The target was a PadR family transcriptional regulator.

Target sequence: MDRSPEPHDPQLLRGVLPMLILALLGERESYGYDLVERLRALGLAGLATGAVYPVLSRFERDGLLNSYTQKSQSGPARKYYLLTEQGQLARVDAAHRWRDLADVAERGLSPASQTSQQPTDRNKS

Starting binder, a nanobody numbered sequentially along its chain: QVQLVESGGGSVQAGGSLRLSCAASGVISSTYMMGWFRQAPGKQREFVAAIYWRDGAAYYADSVKGRFTITRDNAKNTMYLQMDSLKPEDTAVYYCNAGENEKIYSGKLYWGQGTQVTVSS

Co-folded model of the target and the binder:
Amino acid sequence: MDRSPEPHDPQLLRGVLPMLILALLGERESYGYDLVERLRALGLAGLATGAVYPVLSRFERDGLLNSYTQKSQSGPARKYYLLTEQGQLARVDAAHRWRDLADVAERGLSPASQTSQQPTDRNKS
Amino acid sequence: QVQLVESGGGSVQAGGSLRLSCAASGVISSTYMMGWFRQAPGKQREFVAAIYWRDGAAYYADSVKGRFTITRDNAKNTMYLQMDSLKPEDTAVYYCNAGENEKIYSGKLYWGQGTQVTVSS
Repeated sequence: MDRSPEPHDPQLLRGVLPMLILALLGERESYGYDLVERLRALGLAGLATGAVYPVLSRFERDGLLNSYTQKSQSGPARKYYLLTEQGQLARVDAAHRWRDLADVAERGLSPASQTSQQPTDRNKS
Repeated sequence: QVQLVESGGGSVQAGGSLRLSCAASGVISSTYMMGWFRQAPGKQREFVAAIYWRDGAAYYADSVKGRFTITRDNAKNTMYLQMDSLKPEDTAVYYCNAGENEKIYSGKLYWGQGTQVTVSS
């Protein structure tokens, strides 16, 4: 049975997937397919199996991830990814930037923010 | 040359408290984020807490949330880690770090020398 079609806007997904990958690797290390399954469990049920690899490759090149290969007892060898110290700080920073942007988006979608001139709303960050 | 110097480590019994300080000196063109990591013997250095220098927003590892508080004093160029309800599992060398601008994605982090925290049961 094929997984459900990906319902999310491709541009929005492109923007949040790197943050989610950092968040999940901050909880524990993963190999690529394990990470796909973890992302699907979060609610990205239609996420393609190969969607994570370009992001993982870029993060490893940028020093945010280390990797190692471990031979599986019952299957092919697996490349595990884990956050470096820079990766842990990037995880924190990505989540912070997302929360800040989400607050801006909520205010823009709220009827009260469209009719209210609160002096400090844009300075709450 | 940027130097980070930790202080405030020591030995306490479980349930006790310690306050770590990290004083920054030298030229840091722009501090973006500072943080605390810790390393127990035989383990990788793990994230503890981070704070944005400009606005003081703070973030914590799940294992310390509710027990540790990170703060900063911009005037003294110093970051603090208040550690309450300490457990033996908190025993480690604690390192502070600093990053400039958005260099945490690709740049080098500055590290202190570490301060030992020992929590006995």

Every structure and binding outcome described here was computed, and none was measured.

## Trial 1: position 52

The binder was mutated from Y to F at position 52, in CDR2. Y52 had hydrogen-bonded to target D93 and packed against D93 and H96. When evaluated, the mutation was predicted to help binding, and the variant became the current lead.

F52 gave up the hydrogen bond but lay against target V92 as well as D93 and H96. Binder D55 gained a hydrogen bond to H96, though it now sat near the like-charged target D100. A ring without a hydroxyl probably suited the nonpolar V92 better.

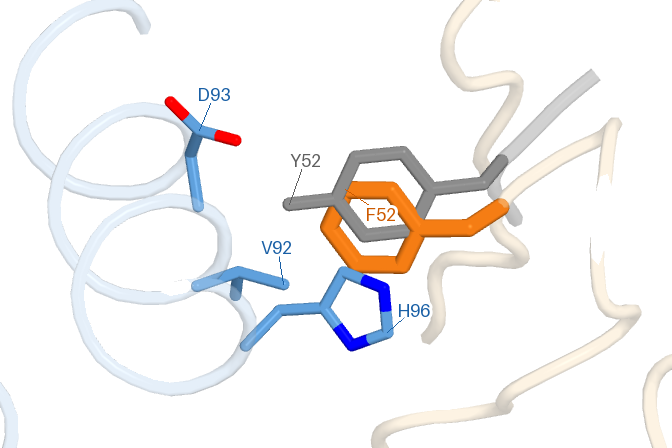
Y to F at position 52 beside V92, D93 and H96, with the old side chain gray, the new one orange and target residues blue. Throughout, dashed lines are the polar contacts of just the one model drawn; the discussion ignores those that don't recur across predictions.

## Trial 2: position 57

Next came A to Y at position 57, in CDR2, where the alanine only grazed target H96. In predicted binding, this was neither a gain nor a loss, and the current lead stayed.

Y57 rested against target H96 and R99. There was room for a ring, but the extra contact brought no evident benefit.

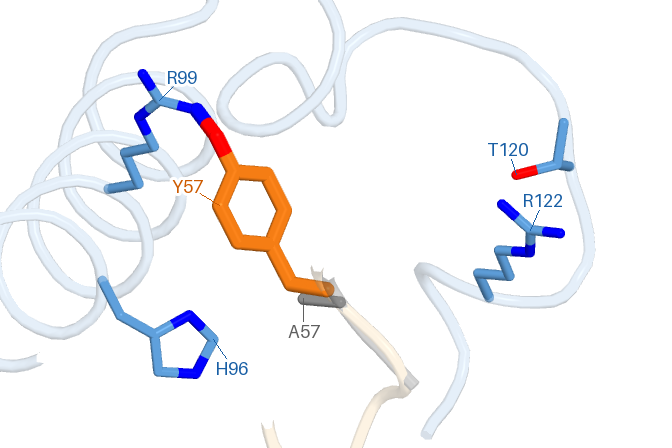
A to Y at position 57, with target H96 and R99.

## Trial 3: positions 32, 55 and 56

This trial combined Y to F at position 32 in CDR1 with D to N at 55 and G to I at 56 in CDR2. Y32 had packed against and hydrogen-bonded to target D93, D55 had bonded to H96 near D100, and G56 had no stable contact. The set greatly weakened predicted binding and was dropped.

F32 lost hold of the target, N55 kept the H96 bond, and I56 made no lasting contact. The missing hydroxyl at 32 may have mattered, as may the loss of a flexible glycine, but neither was isolated.

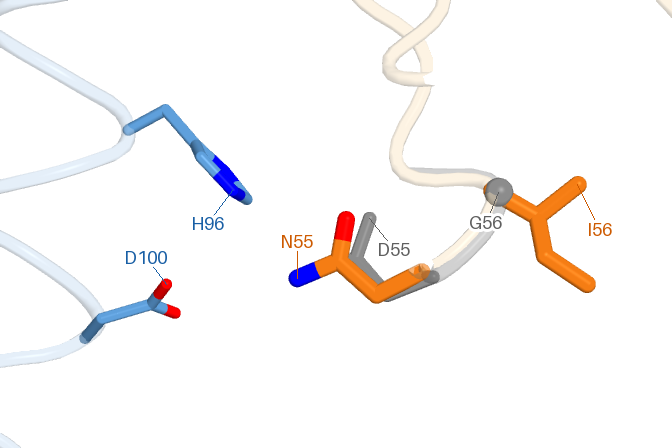
D to N at position 55 and G to I at 56, with target H96 and D100.

## Trial 4: positions 55, 56 and 57

Three CDR2 residues changed: D to R at position 55, G to S at 56 and A to V at 57. D55 had bonded to target H96, A57 had brushed it, and G56 had no steady partner. Versus the current lead, the variant was predicted to be the weaker binder and was set aside.

R55 formed a salt bridge with target D100 in place of the H96 bond, V57 packed against H96, and S56 stayed free. Turning a repulsion into an attraction apparently did not offset other costs, perhaps the lost bond or an altered loop shape.

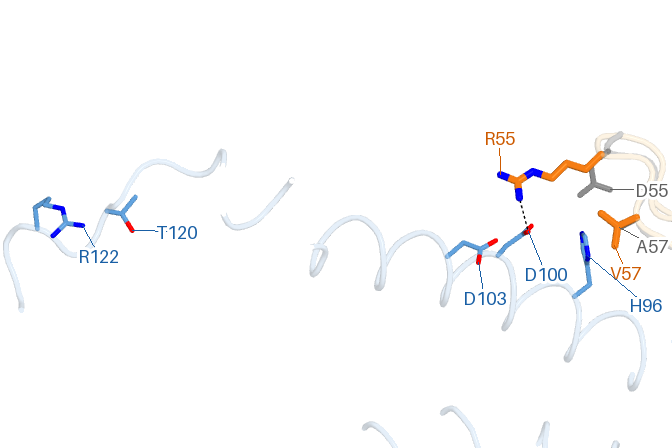
D to R at position 55 and A to V at 57, with target H96, D100 and D103.

## Trial 5: positions 52, 97 and 109

The mutations were F to Q at position 52 and, in CDR3, N to H at 97 and L to H at 109. F52 had covered target V92, D93 and H96, N97 had skimmed L89, and L109 had lain against Q86 and L89. The variant was predicted to bind far worse than the current lead and was discarded.

The model could not place it reliably on the target, so its contacts were unknown. Making two hydrophobic contact residues polar at once was a plausible cause.

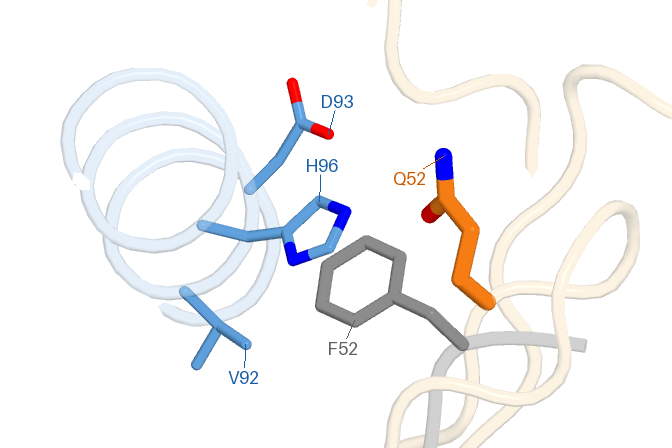
F to Q at position 52, with target V92, D93 and H96.

## Trial 6: position 32

The binder was mutated from Y to H at position 32, where the tyrosine had packed against and hydrogen-bonded to target D93. On evaluation, this neither helped nor hurt predicted binding, so Y32 stayed.

H32 kept a hydrogen bond to D93, and binder M33 picked up target V92. Another ring able to donate a hydrogen bond seemed an adequate substitute.

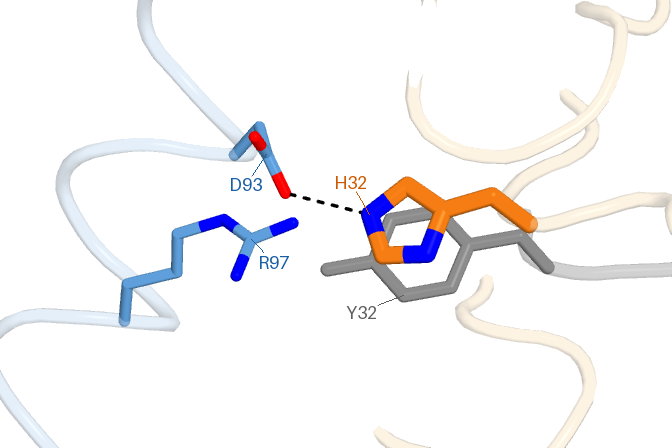
Y to H at position 32, with target D93 and R97.

## Trial 7: positions 55, 57 and 58

This CDR2 trial made D to N at position 55, A to S at 57 and A to T at 58. D55 had bonded to target H96, A57 had barely reached it, and A58 had no stable contact. In predicted binding, the set was a step backward and was not kept.

N55 and S57 only brushed the target, and T58 found no partner. Binder F47 and Y59 gained contacts with target Q88 and R99, respectively. Losing the bond from 55 to H96 may have contributed, although keeping it had not rescued trial 3.

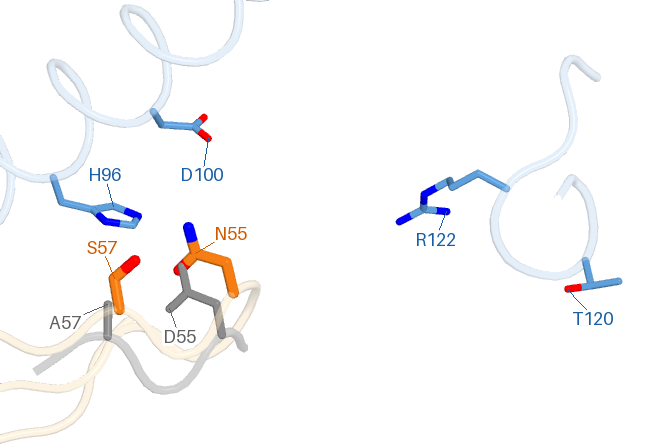
D to N at position 55 and A to S at 57, with target H96 and D100.

## Trial 8: position 50

The mutation was A to P at position 50, at the start of CDR2, where the alanine lightly touched target V92. It weakened predicted binding, and A50 was retained.

P50 packed against V92, but binder F37 lost target Q88 and binder Y105 lost target L64. Proline restricts the backbone and lacks an amide hydrogen, so it may have distorted the binding face.

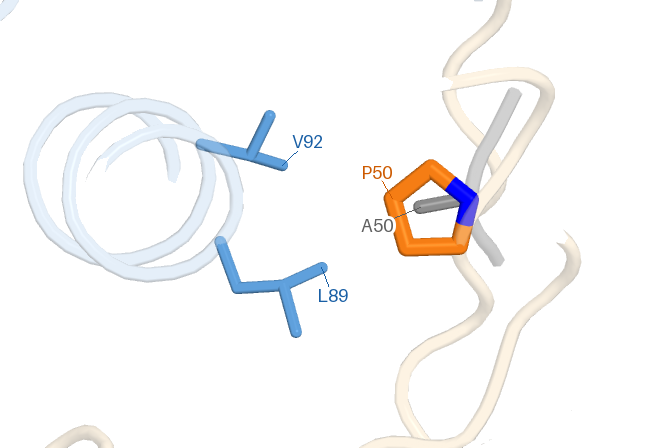
A to P at position 50, with target L89 and V92.

## Trial 9: position 29

In CDR1, S was changed to D at position 29, which had no steady target contact. The variant was predicted to bind about as well as the current lead and was not adopted.

D29 also stayed clear of the target. Binder Y32 let go of target D93, while binder Y105 hydrogen-bonded to it and M33 reached target V92. The Y32 contact therefore looked replaceable.

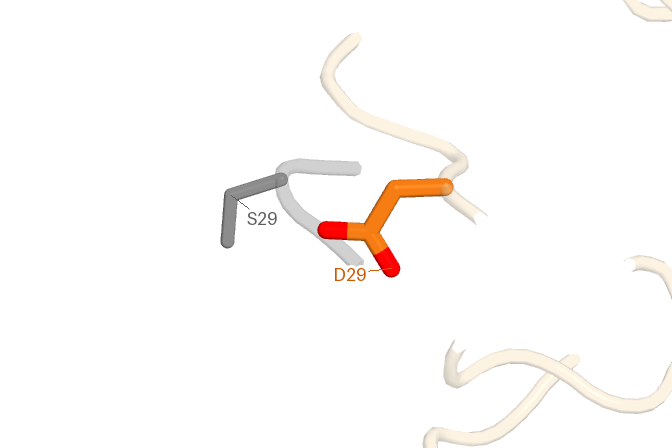
S to D at position 29, with the old binder laid onto the new pose and no target residue close enough to draw.

## Trial 10: position 102

This trial tested E to G at position 102, in CDR3. E102 had made a backbone hydrogen bond with target R97. The variant probably bound the same, by prediction, and the current lead stood.

G102 had no lasting contact, while binder I104 settled against target A90. The link from 102 to R97 appeared dispensable.

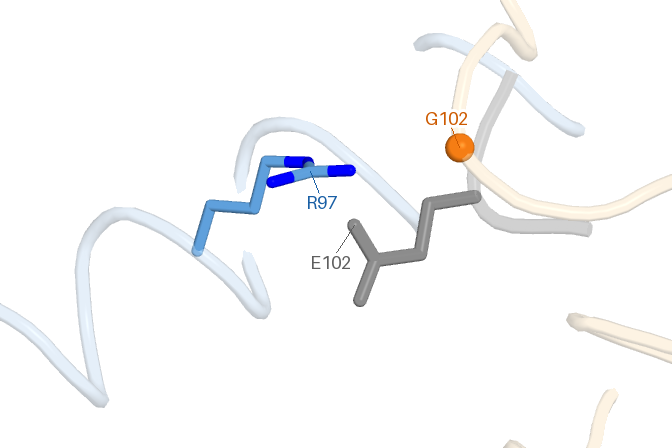
E to G at position 102, with target R97.

## Trial 11: positions 58, 59 and 97

The mutations were A to N at position 58 and Y to Q at 59 in CDR2, with N to W at 97. A58 had no stable contact, Y59 had packed against target V92 and H96 and bonded to H96, and N97 had grazed L89. Together they hurt predicted binding and were dropped.

Q59 packed against V92 and bonded to its backbone but lost H96. N58 stayed free, and W97 pressed on L89. Binder F37 and L109 lost target Q88 and Q86, respectively, suggesting that the bulky tryptophan might have crowded its neighbors.

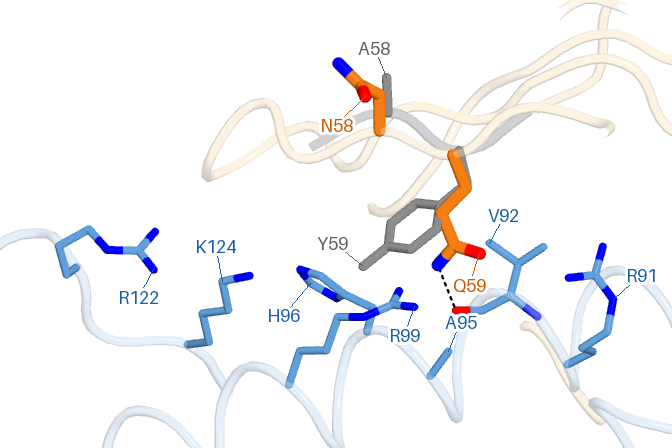
Y to Q at position 59 and A to N at 58, with target V92, A95, H96 and R99.

## Trial 12: positions 99, 102 and 107

Three CDR3 residues changed: G to A at position 99, E to L at 102 and G to F at 107. G99 had no steady contact, E102 had its backbone bond with target R97, and G107 just reached Q86. In predicted binding, this was an improvement, and all three mutations entered the current lead.

F107 lay across target Q86, L89, A90 and D93 and made a backbone hydrogen bond with Q86. A99 and L102 had no stable contact. Binder N101 bonded to target R97, and Y105 traded target L64 for A94. A ring covering this partly hydrophobic stretch of helix was a likely contributor, though it was never tested alone.

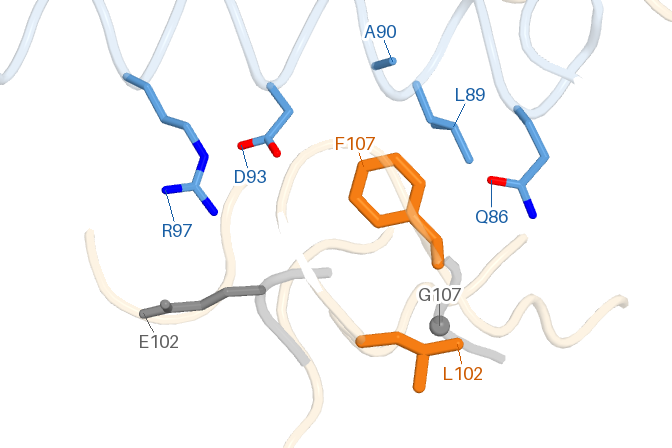
G to F at position 107 and E to L at 102, with target Q86, L89, A90, D93 and R97.

## Trial 13: positions 50, 59 and 106

This trial combined A to G at position 50, Y to S at 59 and, in CDR3, S to R at 106. A50 had skimmed target V92, and S106 had skimmed Q86. Y59 had packed against V92 and H96 and bonded to H96 and R99. Predicted binding was left about as it was, and the set was not adopted.

G50 lost contact, S59 only brushed V92, and R106 only brushed Q86. Binder Y32 also disengaged. New backbone hydrogen bonds from binder R45 and F47 to target Q88 may have compensated, but the contacts did not fully explain the result.

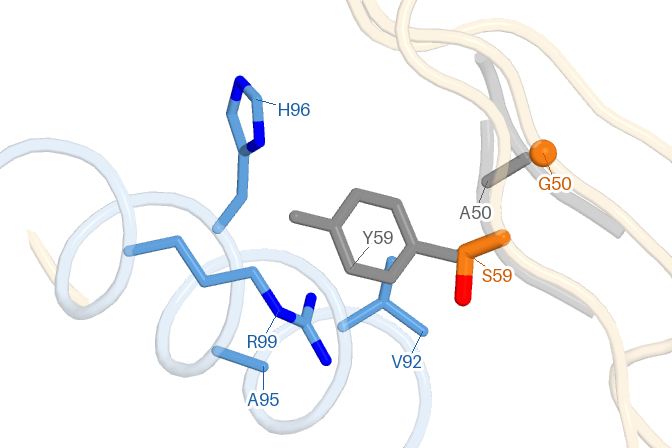
Y to S at position 59 and A to G at 50, with target V92, H96 and R99.

## Trial 14: positions 32, 52 and 109

The mutations were Y to F at position 32, F to Y at 52 and L to P at 109. Y32 had bonded to target D93 and R97, F52 had covered V92, D93 and H96, and L109 had packed against Q86 and L89. The variant was predicted to be a much weaker binder than the current lead and was discarded.

F32 lost its contacts, Y52 exchanged V92 for a hydrogen bond to D93, and P109 barely reached Q86. Reversing trial 1 probably cost something, and stripping the leucine from L89 may have added to the loss.

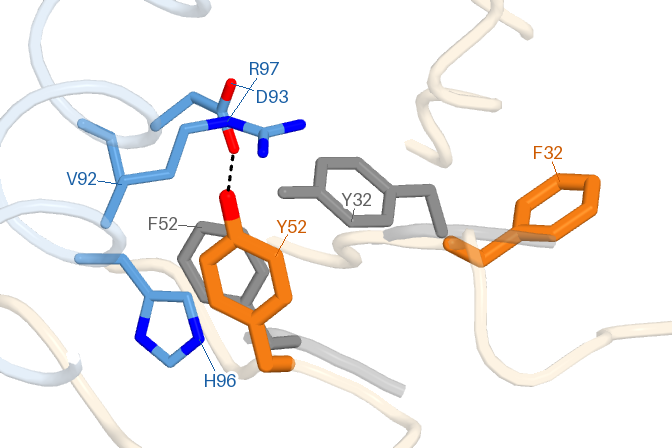
F to Y at position 52 and Y to F at 32, with target V92, D93, H96 and R97.

## Trial 15: position 33

In CDR1, M was changed to I at position 33, where the methionine had rested on target L89. The variant was expected to bind about the same as the current lead, so M33 stayed.

I33 packed against target D93 instead, and binder Y32 lost D93 and R97. Binder A99 reached L89, while binder R54 bonded to target H96 and formed a salt bridge with D100. These shifts seemed to balance.

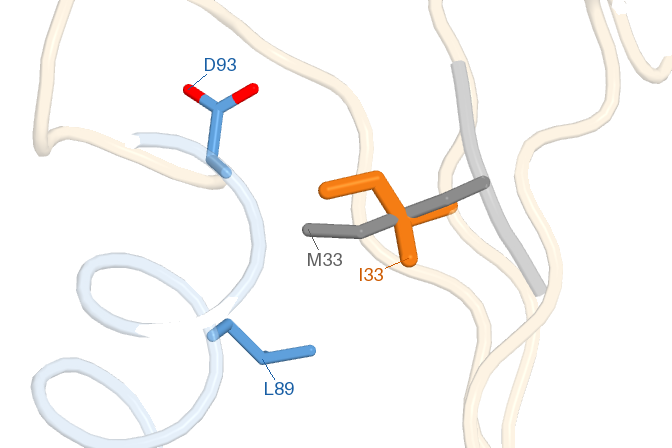
M to I at position 33, with target L89 and D93.

## Trial 16: positions 32, 50 and 59

The mutations were Y to N at position 32, A to W at 50 and Y to N at 59. Y32 had bonded to target D93 and R97, A50 had grazed V92, and Y59 had engaged V92, H96 and R99. When evaluated, the set badly hurt predicted binding and was dropped.

N32 had no stable contact, N59 kept only V92, and W50 packed against L89 and V92. Binder F37 lost L89, and Y105 lost target A94. Since trial 13 had tolerated losing most of the same tyrosine contacts, crowding by W50 was a reasonable suspect.

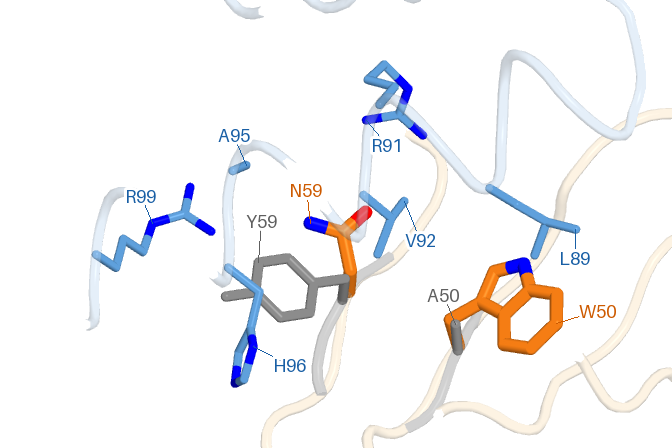
Y to N at position 59 and A to W at 50, with target L89, V92, H96 and R99.

## What the predictions favored

The best design came from trial 12 and carried F52, A99, L102 and F107. It was predicted to bind better than the starting nanobody, with a confidently modelled interface.

Final sequence: QVQLVESGGGSVQAGGSLRLSCAASGVISSTYMMGWFRQAPGKQREFVAAIFWRDGAAYYADSVKGRFTITRDNAKNTMYLQMDSLKPEDTAVYYCNAAENLKIYSFKLYWGQGTQVTVSS

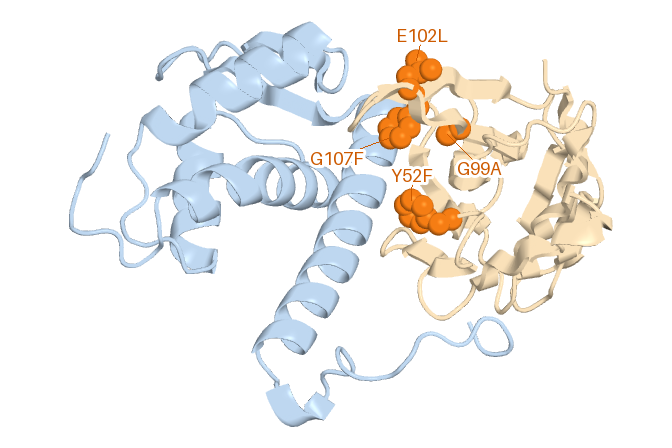
The final complex, with the target pale blue, the binder pale orange and side chains that differ from the start as orange spheres.

The predictions favored hydrophobic and aromatic cover along the target helix from E85 to R99. Binder F52 suited the surface around V92 better than tyrosine, and the best design placed F107 over L89 and A90. Binder M33, F37, F47, Y105, L109 and W111 completed the packing. Polar contacts flanked it, from binder R45 to target E85, Y32 to D93 and R97, D55 to H96, Y59 to H96 and R99, and N101 to R97.

At binder position 32, a hydrogen-bonding ring, Y or H, was preferred, although its contacts and those of Y59 could sometimes be lost without a predicted penalty. Single substitutions at 29, 33, 57 and 102 made little difference. The predictions argued against proline at 50 and favored keeping that position small. Replacing D55, G56 or L109, or enlarging N97, always accompanied weaker predicted binding, but only in combinations, so those cautions were less certain.